An exposed β-strand poses two chemical problems for a binder: its backbone offers hydrogen bonds that demand precise alignment, and its surroundings mix oily side chains with charged ones. The site here, on a DUF1735 domain-containing protein from a Flavobacteriales bacterium, presents both.

The target sequence: MENVCTKAKISLLIGCAILLFSCIKDDNFDAVPSIDFKEYTVYVNSLNSVDSALFKFSFTDGDGDLGSLNSDEFNCFLIYEEMHGDSIVAFPEIAPREYSLPNLTPSARDKNIEGSISLILKPAPIFNISTDSVYRYTCYVIDRKGNKSNTITSGWNEKSN

The starting 84-residue minibinder: MKERELVIVYDKDKDEFYIVRVDEDIDEELAKFYIKLLKRYGSKKFRMRVFEPEEDEDYFKIIIELYNENGEFQLRIEIEVRYR

Modelled complex:
Amino acid sequence: MENVCTKAKISLLIGCAILLFSCIKDDNFDAVPSIDFKEYTVYVNSLNSVDSALFKFSFTDGDGDLGSLNSDEFNCFLIYEEMHGDSIVAFPEIAPREYSLPNLTPSARDKNIEGSISLILKPAPIFNISTDSVYRYTCYVIDRKGNKSNTITSGWNEKSN
Amino acid sequence: MKERELVIVYDKDKDEFYIVRVDEDIDEELAKFYIKLLKRYGSKKFRMRVFEPEEDEDYFKIIIELYNENGEFQLRIEIEVRYR
Repeated sequence: MENVCTKAKISLLIGCAILLFSCIKDDNFDAVPSIDFKEYTVYVNSLNSVDSALFKFSFTDGDGDLGSLNSDEFNCFLIYEEMHGDSIVAFPEIAPREYSLPNLTPSARDKNIEGSISLILKPAPIFNISTDSVYRYTCYVIDRKGNKSNTITSGWNEKSN
Repeated sequence: MKERELVIVYDKDKDEFYIVRVDEDIDEELAKFYIKLLKRYGSKKFRMRVFEPEEDEDYFKIIIELYNENGEFQLRIEIEVRYR
């Protein structure tokens, strides 16, 4: 009698442990968003003048809170920088590119997500017509919990005349 | 690949947006978010295209383009998301 009850209790404990573990799993990506640079391309218009640029990156987010529930908040930032001699200089007088990305999980609350984002920079950066300096954009995103992603860069690009 | 399109027009006299839809599947909550986006960027017209797979893949793609009153391009954002 006790041996049968003891075996049943052990089986119930194992079953409960299995059920408890079902609540622990799931997030294969880090909850802090991660981004990776993919592309920076400058486009010219029909007059062969610089018109716009494409900045593309990929992302992963383990808890699906990339994007905003409120379009009044910026959550994606591109910062313009130049190399002057051996120093990198940010140019705050050049308006930073700020975006409000929408909620990326409208039908799938708190899921692992991955994807890509393409941003059109218009007008394109046209600076210092007679200079040899190079420029880049750095980029980061902020999730709804305020976590900041790693920073990525477009790499160094020659200015257009 | 299944594409749906949404066009929203701003009536500045009433400070109201109204939807001219090509496809009625688009979520009203997303439309409200994009209406606020139009106001932030000062655009009077926007075009949104949504691309969903027709089979068992879990993803979507959104392309948002904003234009001002003169039909001038203001902003383009393209997002692809895949759920795991």

The binder's fifth strand pairs with the target between Asn112 and Ile120, while its first helix rests against nearby loops. All structures and outcomes here are computed predictions, untested by experiment.

What does Ile77→Val do, where the fifth strand touches target Tyr99 and Leu119? The design is predicted to bind worse than the start. Valine keeps Leu119 but loses Tyr99, probably because it is too short to span both.

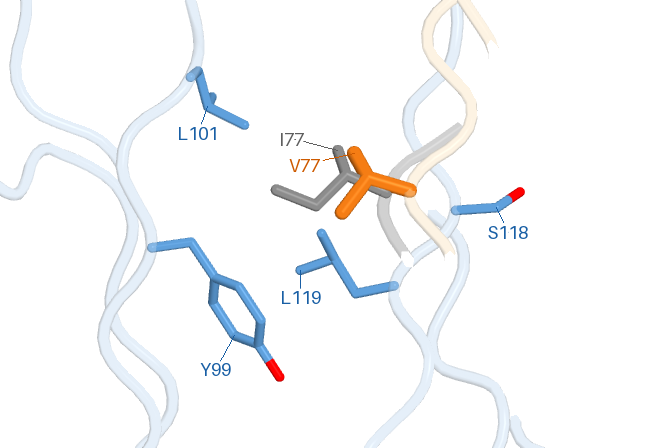
Ile77→Val near target Tyr99 and Leu119, with the old side chain gray, the new one orange and the target blue. In every panel, a dashed line is a polar contact in that particular model; a bond that most other predictions lack is treated as absent in the text.

How about Arg76→Tyr, where arginine lies against target Ile120 and pairs with its backbone? Predicted binding is better, making this the running best. Tyrosine keeps both contacts, and its ring may suit the oily isoleucine better than a flexible, charged chain.

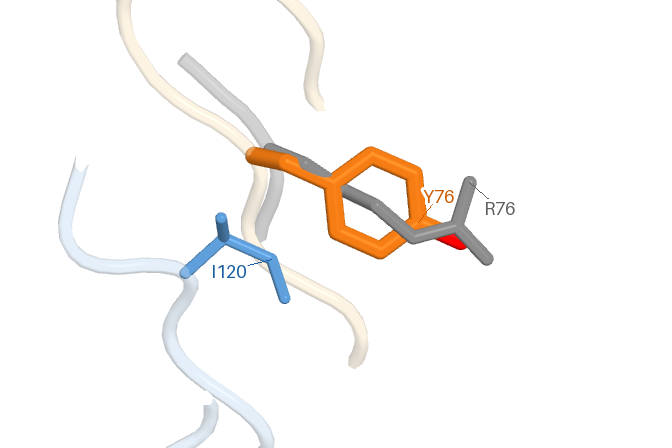
Arg76→Tyr beside target Ile120.

What follows from Ile79→Tyr, at a strand position nestled against target Pro102, Leu104 and Ile117? This is predicted to bind worse. Tyrosine trades Pro102 and Ile117 for target Phe59 and Ile113 and hydrogen-bonds to the Leu104 backbone, but the binder shifts, suggesting that the ring is too bulky.

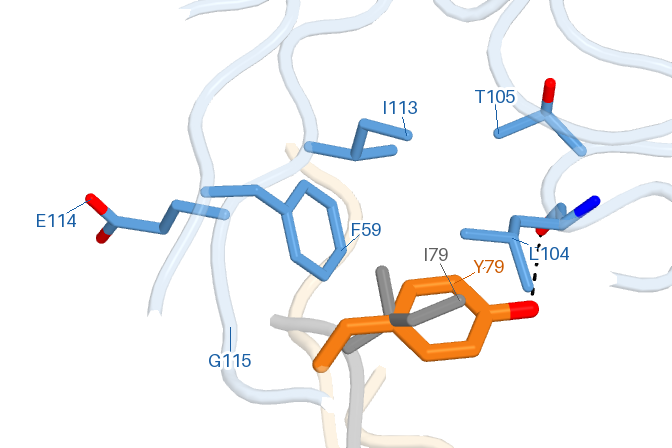
Ile79→Tyr near target Phe59, Leu104 and Ile113, with the old binder overlaid on the new pose.

Does Glu80→Gln matter, where the strand pairs with target Ser116? Predicted binding is essentially unchanged, so glutamate stays. The backbone bond persists, apparently indifferent to this side chain's charge.

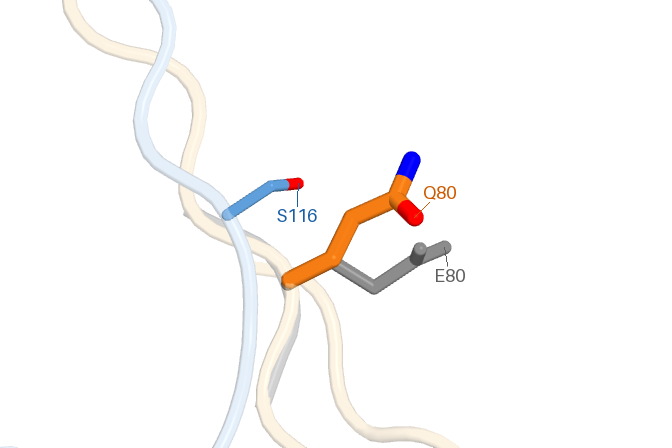
Glu80→Gln beside target Ser116.

What about Ile79→Leu + Arg84→Glu? The isoleucine touches target Pro102, Leu104 and Ile117, while the terminal arginine meets target Asp26, Phe29 and Asn112. The pair is predicted to bind far worse. Leucine touches only target Leu101 and Ile117, and the new glutamate sits near target Glu114. Altered packing and charge repulsion could both contribute.

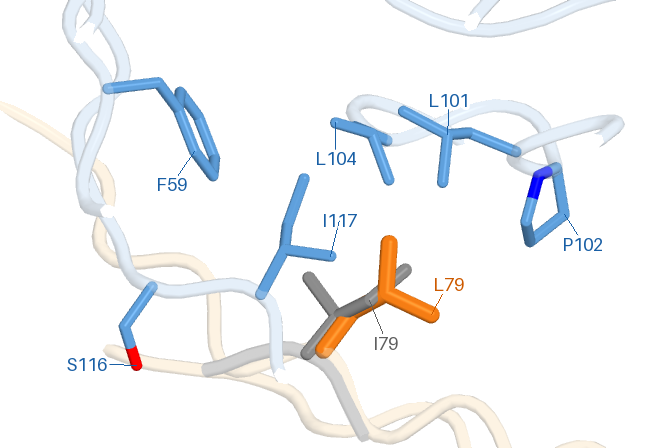
Ile79→Leu among target Leu101, Pro102, Leu104 and Ile117.

How does Phe33→Tyr + Phe73→Leu fare, changing a helix residue on target Asn70 and Ser71 and a loop residue on target Ile120 and Lys122? It is predicted to bind better, and both substitutions join the running best. Tyrosine keeps the same partners, while leucine only grazes Lys122. A hydroxyl may suit that polar target loop, but neither substitution is tested alone.

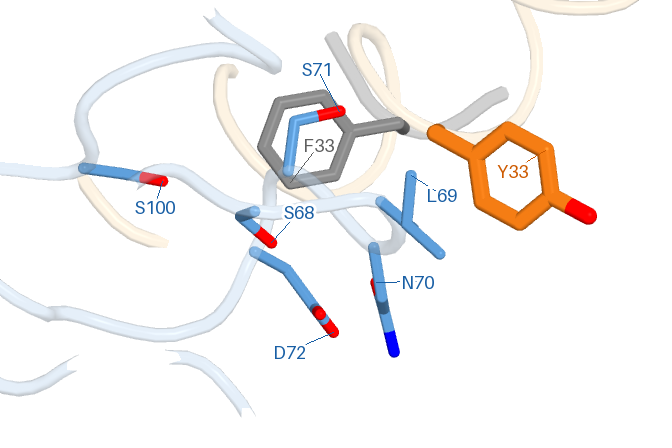
Phe33→Tyr beside target Asn70 and Ser71.

And Tyr41→Lys + Glu78→Ala? The helix tyrosine touches target Phe74 and hydrogen-bonds to the backbone of target Glu98, while the strand glutamate pairs with target Ser118. Predicted binding gets worse. Alanine keeps the backbone pairing, but lysine hardly reaches Glu98 and leaves Phe74, so the missing ring is a plausible cause.

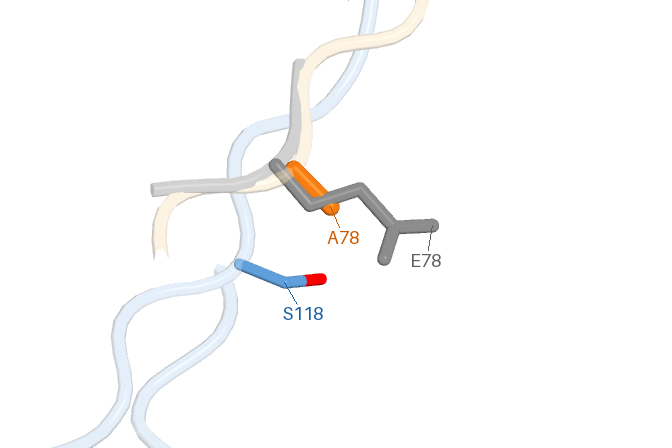
Glu78→Ala beside target Ser118.

What comes of Ser43→Ala + Val81→Ile, given that the loop serine has no lasting target contact and the strand valine touches target Leu104 and Ile113? This step is predicted to bind better and becomes the running best. Alanine stays out of contact and isoleucine keeps both partners, while binder Ile79 gains target Phe59 and binder Tyr83 bonds to the Leu104 backbone. Fuller packing may explain the gain, though alanine could contribute.

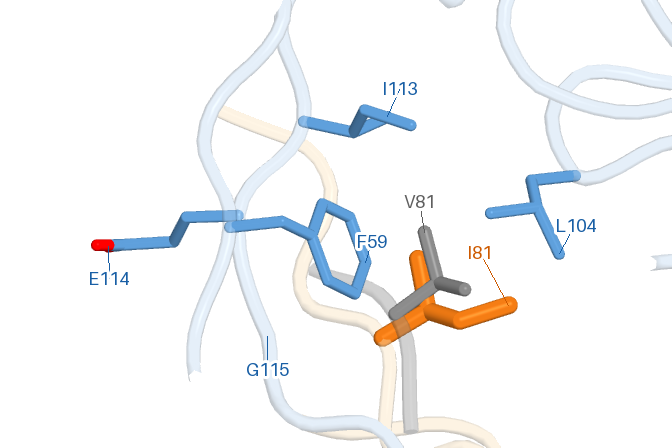
Val81→Ile near target Phe59, Leu104 and Ile113.

Where does Glu16→Lys + Arg82→Gln lead? The glutamate, on the second strand, is off the interface, and the arginine pairs backbones with target Glu114. The prediction is far worse binding. That pairing survives and lysine finds no partner, but the binder shifts, and its Ile62 loses target Pro102. Removing a positive charge near Glu114 may be part of the cost.

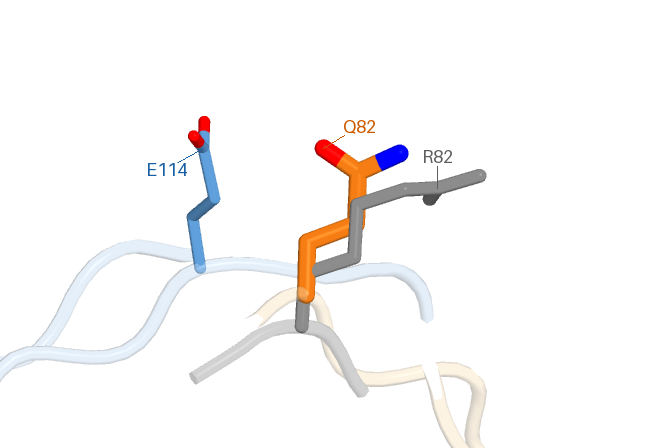
Arg82→Gln beside target Glu114.

What happens with Ile62→Asn + Arg84→Ile? The fourth-strand isoleucine rests on target Pro102, and the arginine now touches target Phe29 and Asn112 and forms a salt bridge with Glu114. This design is predicted to bind far worse. Asparagine scarcely meets the proline, the new isoleucine keeps the packing without the salt bridge, and the binder moves. Either loss could matter.

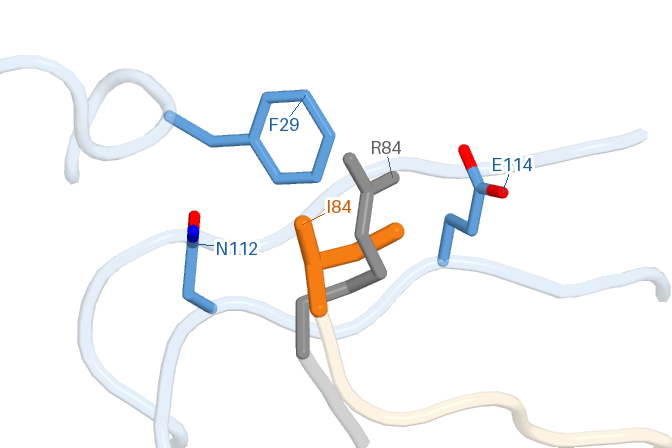
Arg84→Ile among target Phe29, Asn112 and Glu114.

How does Leu30→Met + Arg82→Gln compare, changing a helix residue with no steady partner and the arginine paired with target Glu114? Predicted binding is worse than for the running best. Methionine brushes target Leu69 and glutamine lies against Glu114, but binder Arg84 loses its salt bridge, which may add to the penalty.

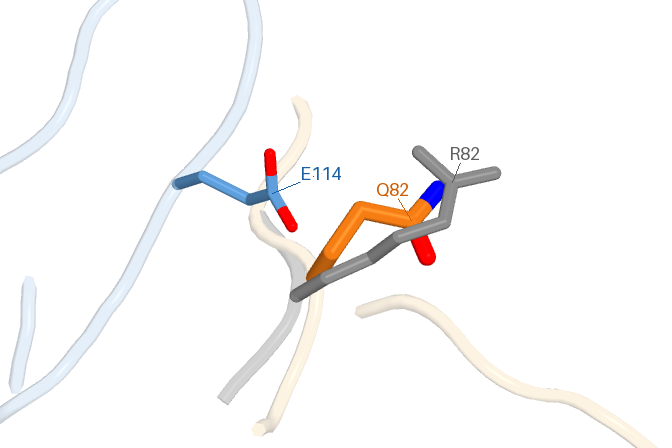
Arg82→Gln next to target Glu114.

Does Asp27→Ser, at a binder loop position with no stable target contact, make a difference? It is predicted to bind worse. Serine skims target Leu12, the binder shifts, and its Ile62 leaves target Pro102. The contacts do not explain why it moves.

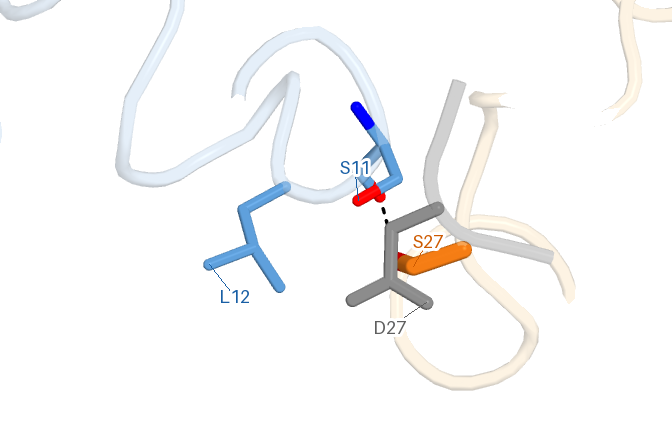
Asp27→Ser near target Ser11 and Leu12, with the old binder overlaid on the new pose.

What does Arg82→Gln do alone, at its backbone pairing with target Glu114? Binding is predicted to be worse, although the contacts are unchanged. Longer-range attraction between arginine and the acidic Glu114 would fit all three steps containing this substitution.

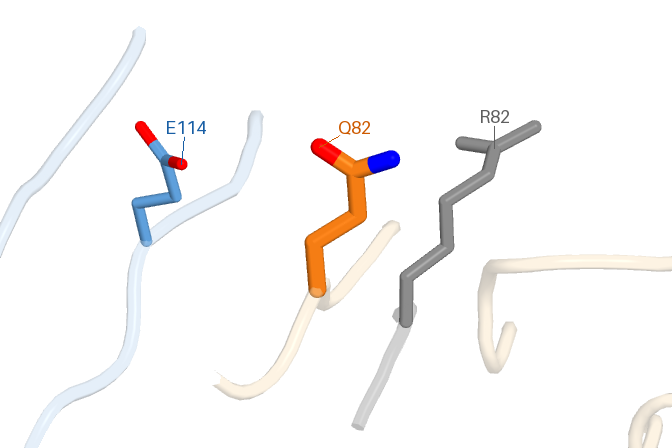
Arg82→Gln with target Glu114.

What of Glu5→Arg + Ile62→Ser, changing a first-strand residue off the interface and the isoleucine on target Pro102? Modelled binding is far worse. Neither new residue holds a target contact, and binder Tyr41 loses target Phe74 and Glu98. As with asparagine, a polar residue probably covers the proline poorly, though each comes with a second substitution.

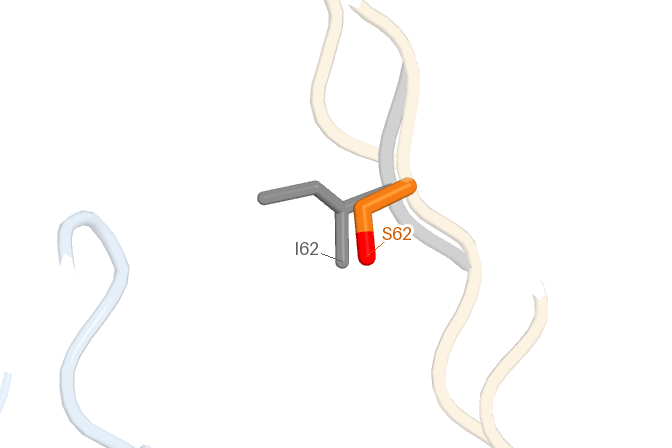
Ile62→Ser, with no target residue close enough to draw.

How does Leu75→Phe + Arg82→Pro turn out, where the strand touches target Tyr99 and pairs with target Glu114? It is predicted to bind far worse. Phenylalanine still meets Tyr99, but proline, which has no amide hydrogen to donate, loses the backbone bond. Packing by binder Ile62, Ile79 and Ile81 also thins, suggesting a disturbed strand.

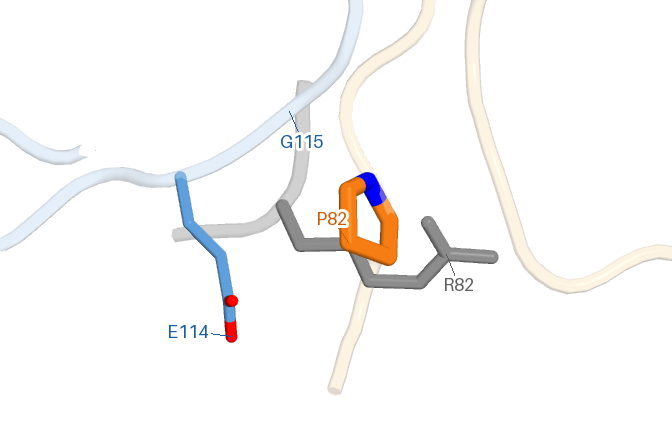
Arg82→Pro beside target Glu114 and Gly115.

The best design overall carries Phe33→Tyr + Ser43→Ala + Phe73→Leu + Arg76→Tyr + Val81→Ile. It is predicted to bind far better than the start, with a confidently modelled interface.

Its sequence: MKERELVIVYDKDKDEFYIVRVDEDIDEELAKYYIKLLKRYGAKKFRMRVFEPEEDEDYFKIIIELYNENGELQLYIEIEIRYR

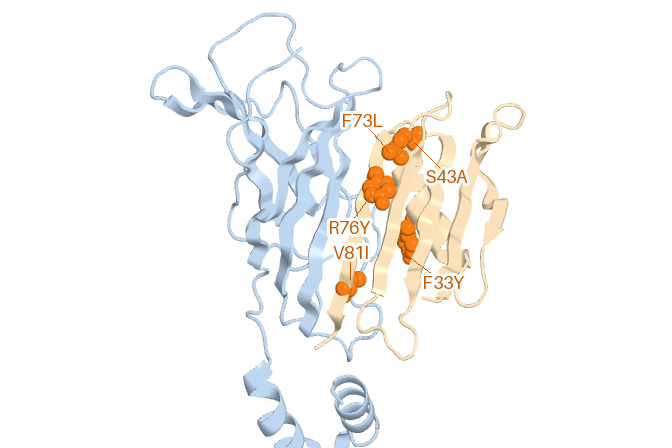
The final complex, with the target pale blue, the binder pale orange and side chains that differ from the start as orange spheres.

For this target, the predictions favor an unbroken strand pairing through binder positions 76, 78, 80, 82 and 84. Between these, isoleucines at 77, 79 and 81 cover the target's hydrophobic patch around Leu104, Ile117 and Leu119. Tyrosine suits binder position 76, and arginines at 82 and 84 complement target Glu114.

Combined substitutions suggest, less firmly, a hydrophobic residue at binder position 62 over target Pro102, and tyrosines at 33 and 41 on the helix. The predictions argue against shrinking binder residue 77, putting a bulky ring at 79 or making 62 polar, and against proline in the pairing strand or any loss of positive charge near target Glu114.